# Tuning a minibinder against isopentenyl phosphate kinase

The target is isopentenyl phosphate kinase from Thermoflexus: MRDSGERIFIKLGGSLITDKRRERRARLRVIRRLAREIREALAERPGLRILVGHGSGSFGHAAAARTRIHQGISRPEDWWGFAEVAFAAAELHMQVRRAFHEAGLPTLSIPPSAVAEAAGGFPVAFEVRAFQRAWEAGLIPLTGGDVVFDREQGAAILSTEGVFDALLEPLQPTRILLVGDVAGVLADGPGGRQVIPHLTPERFREIQNAVGGSQGIDVTGGMRAKLEMALRWVERDPKLEVWIFSGRRPGALRDALRDPPRIRGTRITGM

The starting design is an 81-residue minibinder: MSEKEKKYLEKFRKLVAEYFAIKAAGGKPSEELYDEIEKYLELYSRAYYENGSPSDEEIFSEAFQIYREVMRDADEQEAAE

Predicted starting complex, target first:
Amino acid sequence: MRDSGERIFIKLGGSLITDKRRERRARLRVIRRLAREIREALAERPGLRILVGHGSGSFGHAAAARTRIHQGISRPEDWWGFAEVAFAAAELHMQVRRAFHEAGLPTLSIPPSAVAEAAGGFPVAFEVRAFQRAWEAGLIPLTGGDVVFDREQGAAILSTEGVFDALLEPLQPTRILLVGDVAGVLADGPGGRQVIPHLTPERFREIQNAVGGSQGIDVTGGMRAKLEMALRWVERDPKLEVWIFSGRRPGALRDALRDPPRIRGTRITGM
Amino acid sequence: MSEKEKKYLEKFRKLVAEYFAIKAAGGKPSEELYDEIEKYLELYSRAYYENGSPSDEEIFSEAFQIYREVMRDADEQEAAE
């Protein structure tokens, strides 16, 4: 009974799958390649269970900025912004879904707007049944960043990492792959900027507390929030590994889905 | 550099040269050519990863810079359509 127990969450970063220079421009060649890599990995590991989520990239970012939905709902007319952001998220999602379907991946779309509620931007209610039933049926739950109802501010943006956070306990993944367009977590070193091969919460705290040290972790481009979330995940679950790496290298995602994984990037573990 | 690395890198470079030769002649490179470029970069990358030779890191980085130019060109062509 090989691999019947491994469960992997995969985030396809928004900057990987969209052209940030163009509103509503998906990178279809990249998405199709990533879908093929997943299919190939599943062919080698038929018992593997995966959940795929993606960022909203230029689609969601532009709509959220236009509507200011992240500031919440103050008046009834602000609800149009909720609908507009959900529409933009769905446009990108359909292109991802189509590419995965055409690659032979049996996906089931589960938008967070339909299953989640937040409070102050943090998920407080999350219906997990569809995710669990998809896995039992041999389907692949497919989700992404979305707008959700929020008990404090009316509406909030829930990132794919926020979705993963809500699903950790019910789904119990063994690996989370944060696949982006950067090679990993970068730090300044004697030879210049380099990918940190391994981080733990203890090592991260040591780096932050170093007296007189000038070597910093590059936390630009949303890396701080991603890294801090990953560190909290692995601190609570010593069996969980999180990887941050680039999906731009052909074959990288397929290699990351192997056991053991073969990844050029940053490995994040509790120990 | 291993023999596998040399073989795959040489093929990758030849395919990229073909890609840009077609562009220079006013043509549109095929999806099959683009897929072949990705295939041989993947094969080269795996061979490089398996060897683990840091002395070849600059060559490896250059290959990815070349591939990124192909990706950018392909993205721009798709957007124009």
């Amino acid at each position: 009974m090989r691999d019947s127990g491994e469960r992997i969450f995969i985030k396809l970063g928004g900057s990987l799958i969209t052209d940030k220079r163009r509103e509503r421009r998906a990178r279809l060649r990249v998405i199709r390649r990533l879908a093929r890599e997943i299919r190939e990995a599943l062919a080698e590991r038929p018992g593997l269970r995966i959940l795929v989520g993606h960022g909203s990239g230029s689609f969601g970012h532009a709509a959220a900025a236009r509507t200011r939905i992240h500031q919440g709902i103050s008046r009834p007319e602000d609800w149009w912004g909720f609908a507009e952001v959900a529409f933009a998220a769905a446009e990108l999602h359909m292109q991802v879904r189509r590419a995965f379907h055409e690659a032979g991946l049996p996906t089931l779309s589960i938008p967070p707007s339909a299953v989640a509620e937040a409070a102050g931007g943090f998920p407080v209610a999350f219906e997990v049944r569809a995710f669990q039933r998809a896995w039992e049926a041999g389907l692949i739950p497919l989700t992404g960043g979305d707008v959700v109802f929020d008990r404090e501010q009316g509406a909030a943006i829930l990132s794919t990492e926020g979705v993963f956070d809500a699903l950790l306990e019910p789904l119990q993944p063994t690996r989370i792959l944060l696949v982006g367009d950067v090679a990993g977590v970068l730090a300044d070193g004697p030879g210049g900027r380099q990918v940190i091969p391994h981080l733990t919460p203890e090592r991260f705290r040591e780096i932050q507390n170093a007296v007189g040290g000038s070597q910093g972790i590059d936390v630009t481009g949303g890396m701080r929030a991603k890294l801090e979330m990953a560190l909290r995940w692995v601190e609570r679950d010593p069996k969980l590994e999180v990887w941050i790496f680039s999906g731009r290298r052909p074959g990288a995602l397929r290699d990351a889905l192997r056991d053991p994984p073969r990844i050029r990037g940053t490995r994040i573990t509790g120990m | 550099m291993s023999e596998k690395e040399k073989k795959y890198l040489e093929k990758f470079r030849k395919l990229v040269a073909e890609y840009f030769a077609i562009k220079a002649a006013g043509g549109k490179p095929s999806e099959e050519l683009y897929d072949e470029i990705e295939k041989y970069l993947e094969l080269y990358s795996r061979a490089y990863y398996e060897n683990g030779s840091p002395s070849d890191e600059e060559i490896f980085s250059e290959a990815f810079q070349i591939y990124r130019e192909v990706m950018r060109d392909a993205d721009e062509q798709e957007a124009a359509e």

The site is rich in arginine. Target helices supply R29, R33, R36 and R254, while loops supply R27, R248, R249, R262 and R264, along with P250 and G251. The binder faces this surface with helices 2 and 3. At the start, its E31, E38, E42, E50, D75 and E78 form salt bridges with target arginines, and its L41 and Y67 rest against target P250.

All structures here are computed models, and the binding outcomes are predictions drawn from them rather than measurements. Each variant is made from, and compared with, the best design so far, called the incumbent. Mutations always refer to the binder.

## 1. D75F

The D75F variant scores below the starting design. On helix 3, binder D75 forms a salt bridge with target R27. Phenylalanine replaces the small, charged group with a bulky neutral ring, and the variant cannot be placed reliably on the target. Loss of the charge pair is a plausible cause in this background. The starting design remains the incumbent.

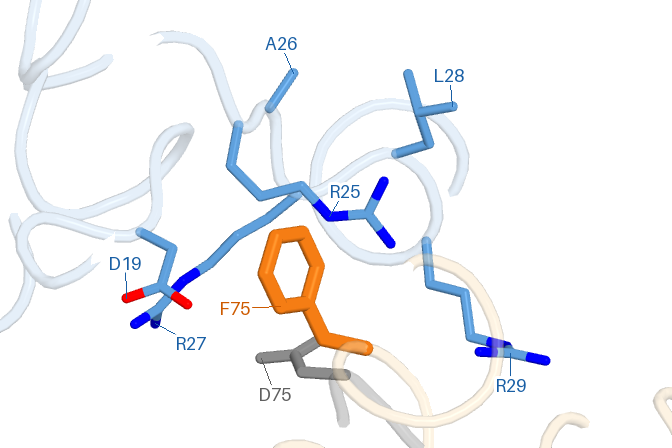
D75F is overlaid on the earlier design's pose near target D19, R25, A26, R27, L28 and R29, with the old side chain gray, the new one orange and target residues blue. Here and below, any dashes link polar atoms that lie close in one sampled model; the text goes by what most predictions agree on, which may be fewer bonds.

## 2. R72D

With R72D, predicted affinity increases. The original arginine on binder helix 3 has no lasting contact with the target, whereas the aspartate forms salt bridges with target R21 and R27. Binder E76 also gains a salt bridge with target R22. Reversing the charge probably helps by giving these basic loop residues a complementary partner. R72D is carried forward.

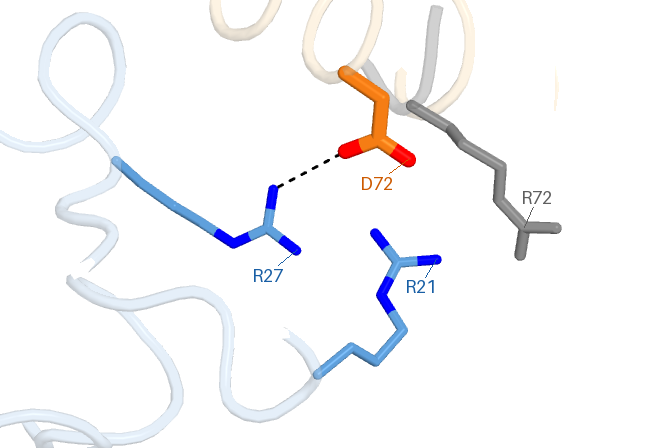
R72D is shown with target R21 and R27.

## 3. D75F

Made in the design carrying D72, D75F scores far below the incumbent. The salt bridge from binder D75 to target R27 is again removed, and no dependable binding arrangement emerges. Although binder D72 also reaches that arginine, it apparently cannot compensate. The incumbent keeps D75.

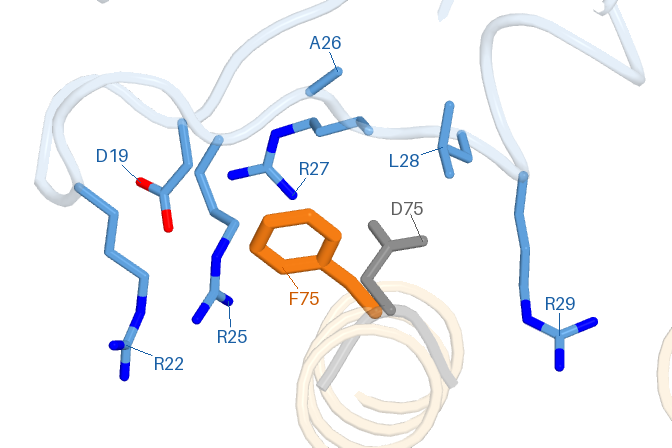
D75F is shown among target D19, R22, R25, A26, R27, L28 and R29.

## 4. F64Y

Predicted affinity decreases sharply with F64Y. Binder F64, on helix 3, lies against target R249. Tyrosine adds only a hydroxyl, yet the variant's position on the target becomes uncertain. The hydroxyl may crowd the interface or be buried without a hydrogen-bond partner, though the model cannot establish either. F64 stays.

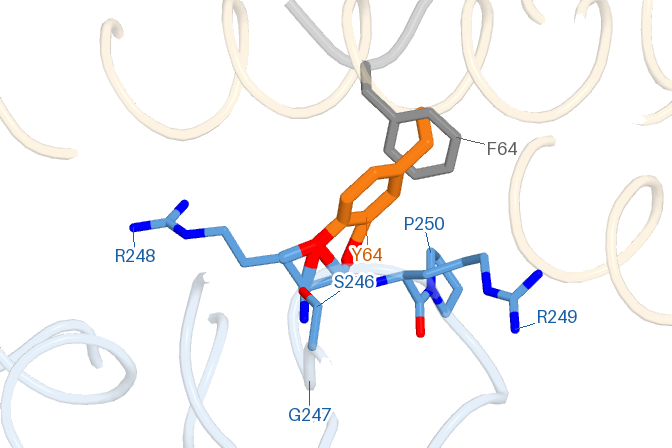
F64Y is shown beside target S246, G247, R248, R249 and P250.

## 5. D75E

The mutation D75E scores far below the incumbent and is discarded. Glutamate retains the charge that pairs binder D75 with target R27 but adds a methylene group, and the resulting complex is not modeled with confidence. Negative charge alone therefore seems insufficient here, and the reach and orientation of the carboxylate probably matter.

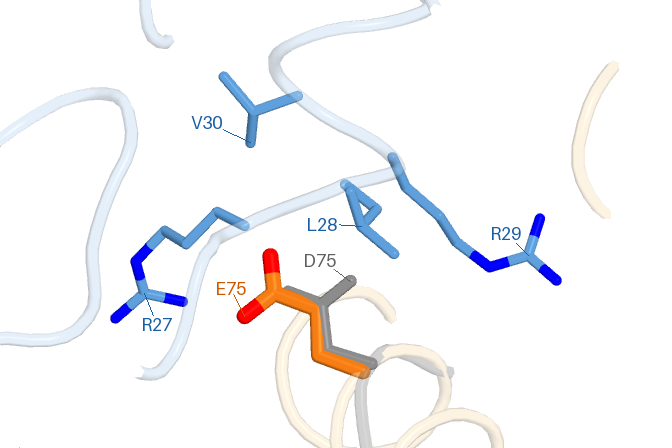
D75E is overlaid on the earlier design's pose beside target R27, L28, R29 and V30.

## 6. A74K

A74K brings a large decrease in predicted affinity. Binder A74, on helix 3, sits against target R29. The lysine variant has no trustworthy placement, but a long, positive side chain beside an arginine could cause both crowding and repulsion. Alanine is retained.

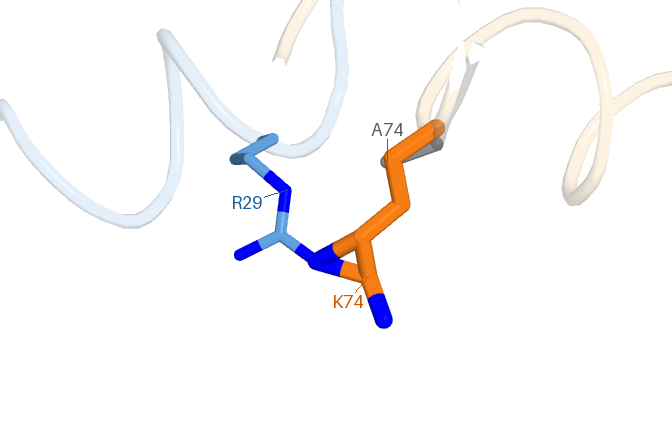
A74K is shown with target R29.

## 7. Y67V

The Y67V variant scores far below the incumbent. From helix 3, binder Y67 hydrogen-bonds to target R33 and lies against target P250. Aromatic rings pack well on proline, whereas valine is short, lacks a hydroxyl and is less suited to a helix. Any of these differences could contribute, and the variant's own contacts are uncertain. Y67 stays.

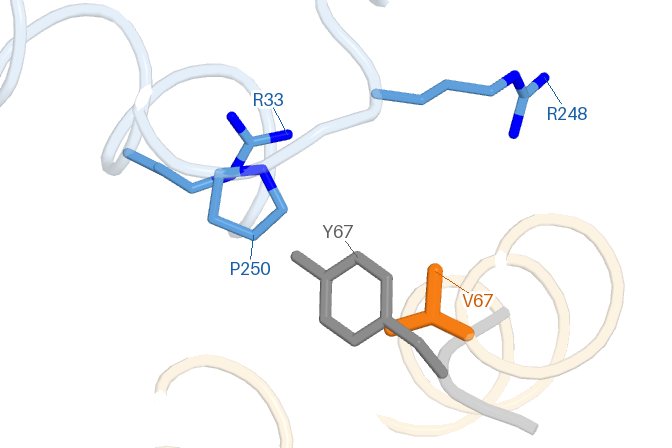
Y67V is shown near target R33, R248 and P250.

## 8. E31D, E38L, E42D and E78Q

Together, E31D, E38L, E42D and E78Q greatly decrease predicted affinity. On binder helix 2, E31 pairs with target R29, E38 with target R33 and R36, and E42 with target R254. E38 and E42 also touch target P250, while E78 on binder helix 3 pairs with target R29 and R32.

The mutations shorten two acids and neutralize two others, leaving no convincing model of the complex. A weakened salt-bridge network is a reasonable explanation, but no single mutation can be blamed. None is kept.

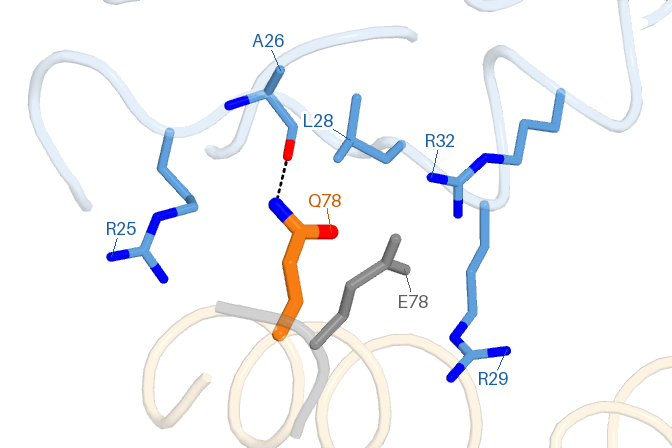
E78Q is shown with target R25, A26, L28, R29 and R32.

## 9. Y49D

The Y49D variant scores far above the incumbent. On helix 2, binder Y49 rests against target R249 and R264, with a backbone hydrogen bond to the latter. Aspartate forms salt bridges with both arginines and still packs against R264. That attraction appears to outweigh the nearby negative charge of target D255.

Other contacts shift as well. Binder D35 and E38 gain salt bridges with target R29, and binder S45 exchanges packing against target R249 for a hydrogen bond. Packing is lost between binder Y34 and target R29, and between binder M71 and target V30. The new incumbent carries Y49D and R72D.

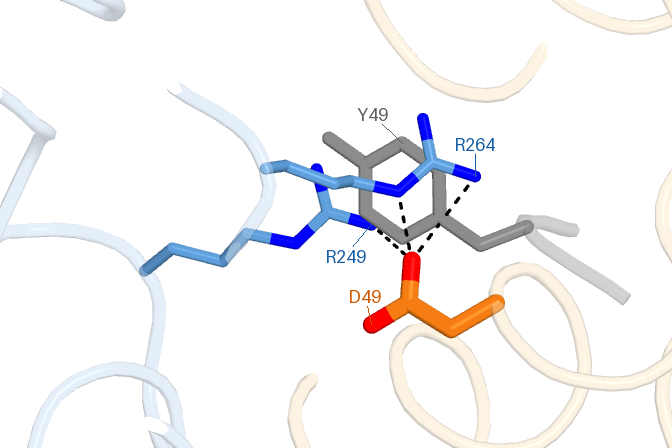
Y49D is shown with target R249 and R264.

## 10. F60L, F64Y, Y67V and D75E

Combining F60L, F64Y, Y67V and D75E decreases predicted affinity steeply. All four lie on binder helix 3. In the incumbent, F60 contacts target R249, F64 contacts target R248 and R249, and Y67 meets target P250. Binder D75 now packs against target R27 and hydrogen-bonds to the backbone of target L28 and R29.

The variant cannot be positioned with confidence. Three of its mutations are individually unfavorable in the previous incumbent, so the result says little about F60L. The set is dropped.

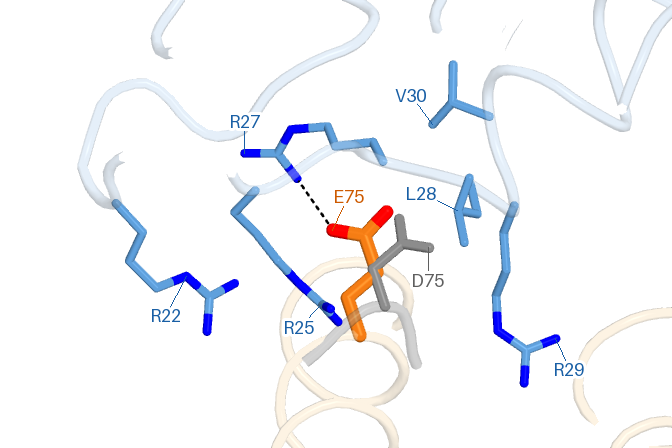
D75E is shown among target R22, R25, R27, L28, R29 and V30.

## 11. E42W, R68Y, D72Y and E76W

The variant with E42W, R68Y, D72Y and E76W scores far below the incumbent. Before mutation, binder E42 pairs with target R254, D72 with target R27 and R248, and E76 with target R22 and R25. Binder R68 touches target R248 and makes a backbone hydrogen bond to it, despite their like charges.

With aromatic rings at these positions, the binding mode is unresolved. Lost charge pairs and added bulk are both likely contributors, and the incumbent stands.

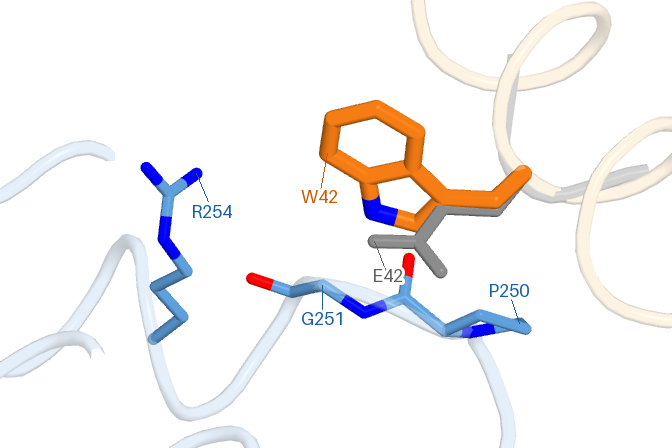
E42W is shown beside target P250, G251 and R254.

## 12. D75F

In the design carrying D49 and D72, D75F causes a large decrease in predicted affinity. This time the new contacts can be read. Binder F75 lies against target D19, R22, R25 and R27 and makes a backbone hydrogen bond to R25, but the aspartate's hydrogen bonds to the backbone of target L28 and R29 are gone.

Binder D35 and E38 also lose their salt bridges with target R29, and binder R68 loses its backbone hydrogen bond to target R248. Binder Y34 and A74 gain packing against target R29, as does binder E38 against target P250. Here the added packing apparently fails to repay the polar losses, and D75 stays.

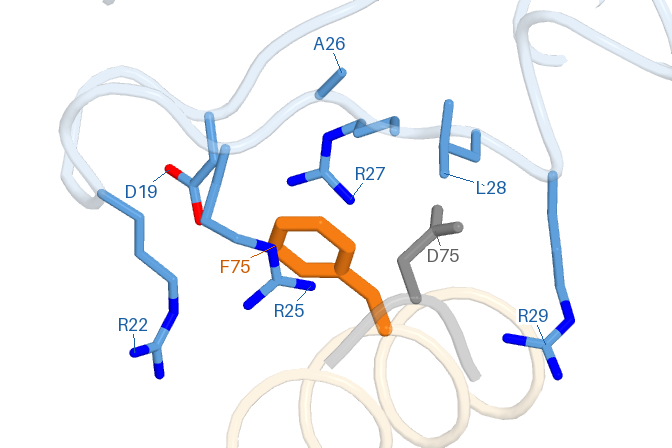
D75F is shown with target D19, R22, R25, A26, R27, L28 and R29.

## 13. R46M, E50N, F64L and D75E

R46M, E50N, F64L and D75E jointly score far below the incumbent. On binder helix 2, R46 sits near the like-charged target R254, and E50 only grazes target R262. On helix 3, F64 packs against target R248 and R249, and D75 bonds to the target backbone.

No reliable complex is obtained. D75E is a suspect given variant 5, but its effect cannot be separated from the others, and any benefit from removing the R46 repulsion is hidden. None is carried forward.

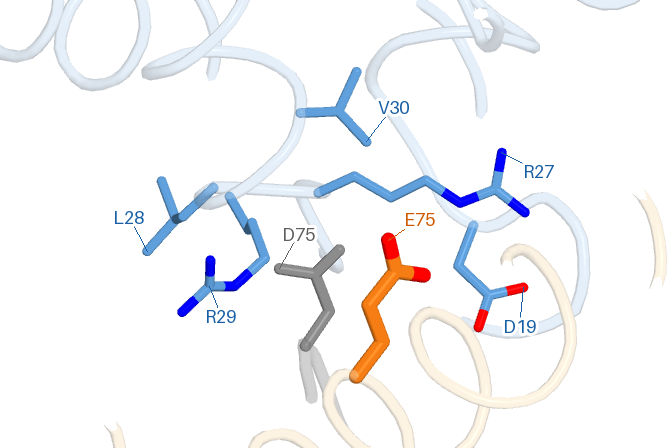
D75E is overlaid on the earlier design's pose near target D19, R27, L28, R29 and V30.

## 14. F20R, Y48I, S61Q and D75F

With F20R, Y48I, S61Q and D75F, predicted affinity increases. Position 20, on binder helix 1, has no persistent target contact before or after. On helix 2, Y48 packs against target R264, which I48 only brushes. On helix 3, Q61 lightly touches target R249, where S61 has no regular partner. F75 gives up the aspartate's hydrogen bonds and spreads against target D19, R22, R25 and R27.

Elsewhere, binder E57 replaces binder D49 as the salt-bridge partner of target R249, and D49 gains contact with target R262. Binder E38 gains packing against target P250 but loses its salt bridge with target R29, and binder R68 loses its backbone hydrogen bond to target R248.

F75 has much the same neighbors as in variant 12, so its contacts do not explain the opposite outcome. The accompanying mutations may alter how the helices sit, but the credit belongs to the set. All four enter the incumbent.

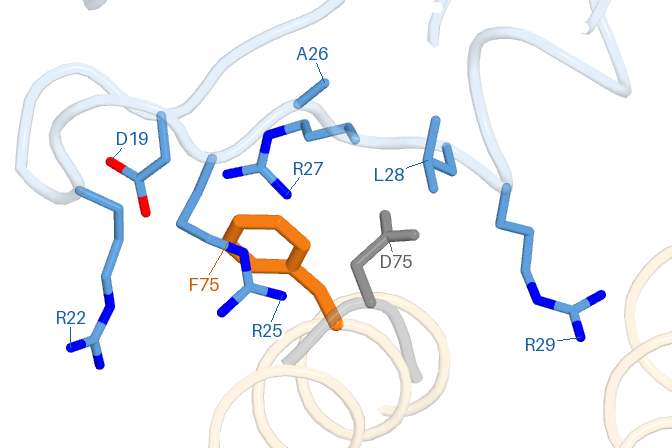
D75F is shown beside target D19, R22, R25, A26, R27, L28 and R29.

## 15. E42S

The E42S variant scores below the incumbent. Binder E42, on helix 2, forms salt bridges with target R36 and R254 and packs against target P250 and G251, although the acidic target E37 and E40 are close. Serine scarcely reaches P250, G251 and R254. Binder E38 picks up a salt bridge with target R36 but loses its packing against P250. Glutamate's length and charge seem to justify the nearby repulsion, and E42 is kept.

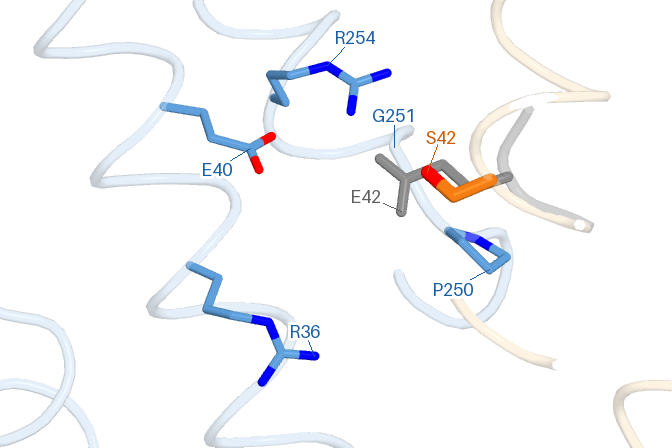
E42S is shown with target R36, E40, P250, G251 and R254.

## 16. E38D, F60L, Y67V and R68E

The combination of E38D, F60L, Y67V and R68E sharply decreases predicted affinity. Binder E38 pairs with target R33 and joins binder Y67 against target P250, while binder F60 and R68 rest on target R249 and R248, respectively. The variant's placement is uncertain. Smaller side chains may leave this target loop poorly covered, masking any benefit of an acid near R248. The incumbent is unchanged.

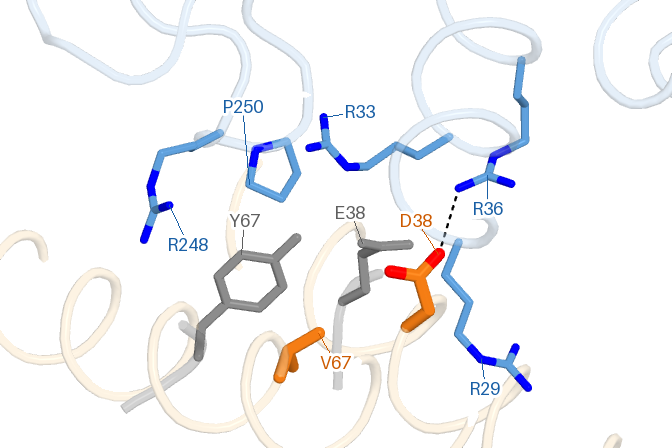
E38D and Y67V are shown with target R29, R33, R36, R248 and P250.

## 17. Y34E

Y34E leaves predicted affinity essentially unchanged. Binder Y34, on helix 2, only skims target R29, whereas glutamate forms a salt bridge with it. Binder E38 also gains a bridge to R29, and binder E76 to target R21, but binder E31 loses its bridge to R29. That arginine may already have enough acidic partners, so another mostly redistributes the pairing. Y34E is not kept.

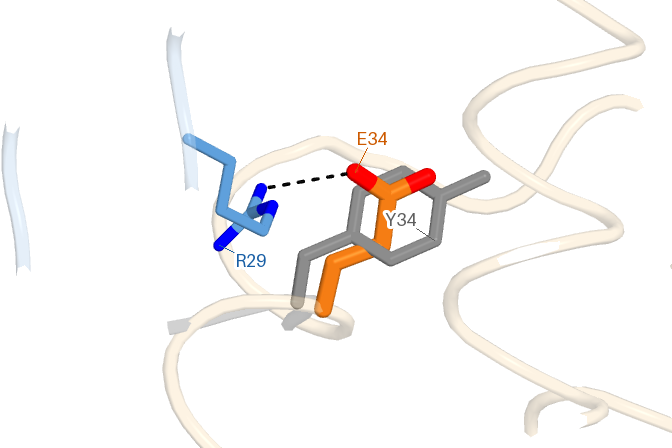
Y34E is shown with target R29.

## The final design

The best design is variant 14, which carries F20R, Y48I, Y49D, S61Q, R72D and D75F. It scores far above the starting design, and its interface is predicted with confidence.

Final sequence: MSEKEKKYLEKFRKLVAEYRAIKAAGGKPSEELYDEIEKYLELYSRAIDENGSPSDEEIFQEAFQIYREVMDDAFEQEAAE

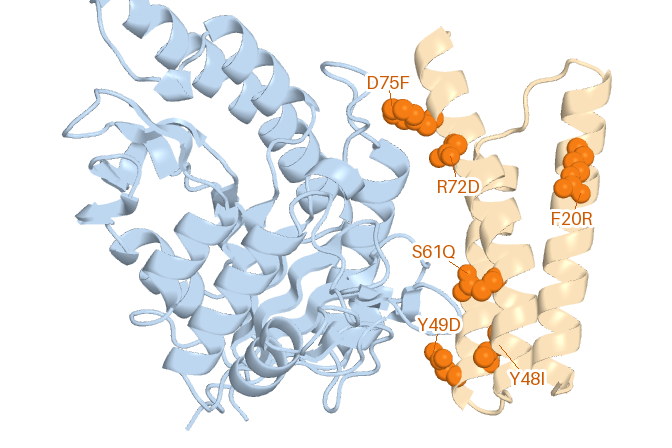
The final complex is shown with the target pale blue, the binder pale orange and the side chains that differ from the start as orange spheres.

## What this target wants from a binder

The predictions favor acidic side chains that reach the target's arginines. The clearest cases are binder D49 near target R264, D72 near target R27, and E42 between target R36 and R254. Binder E31, D35, E38, E57, E76 and E78 extend this network, although a further acid beside target R29 brings no clear gain.

They also favor aromatic packing along the target loop from R248 to P250, with phenylalanine at binder position 64 and tyrosine at 67. Binder F60 joins them but is never varied alone. Position 75 depends on context: aspartate is preferred in every single-mutation comparison, and phenylalanine comes out ahead only alongside F20R, Y48I and S61Q.

The changes to avoid, by these predictions, are serine at binder position 42, tyrosine at 64, valine at 67, lysine at 74, glutamate at 75, and the replacement of several interface acids at once.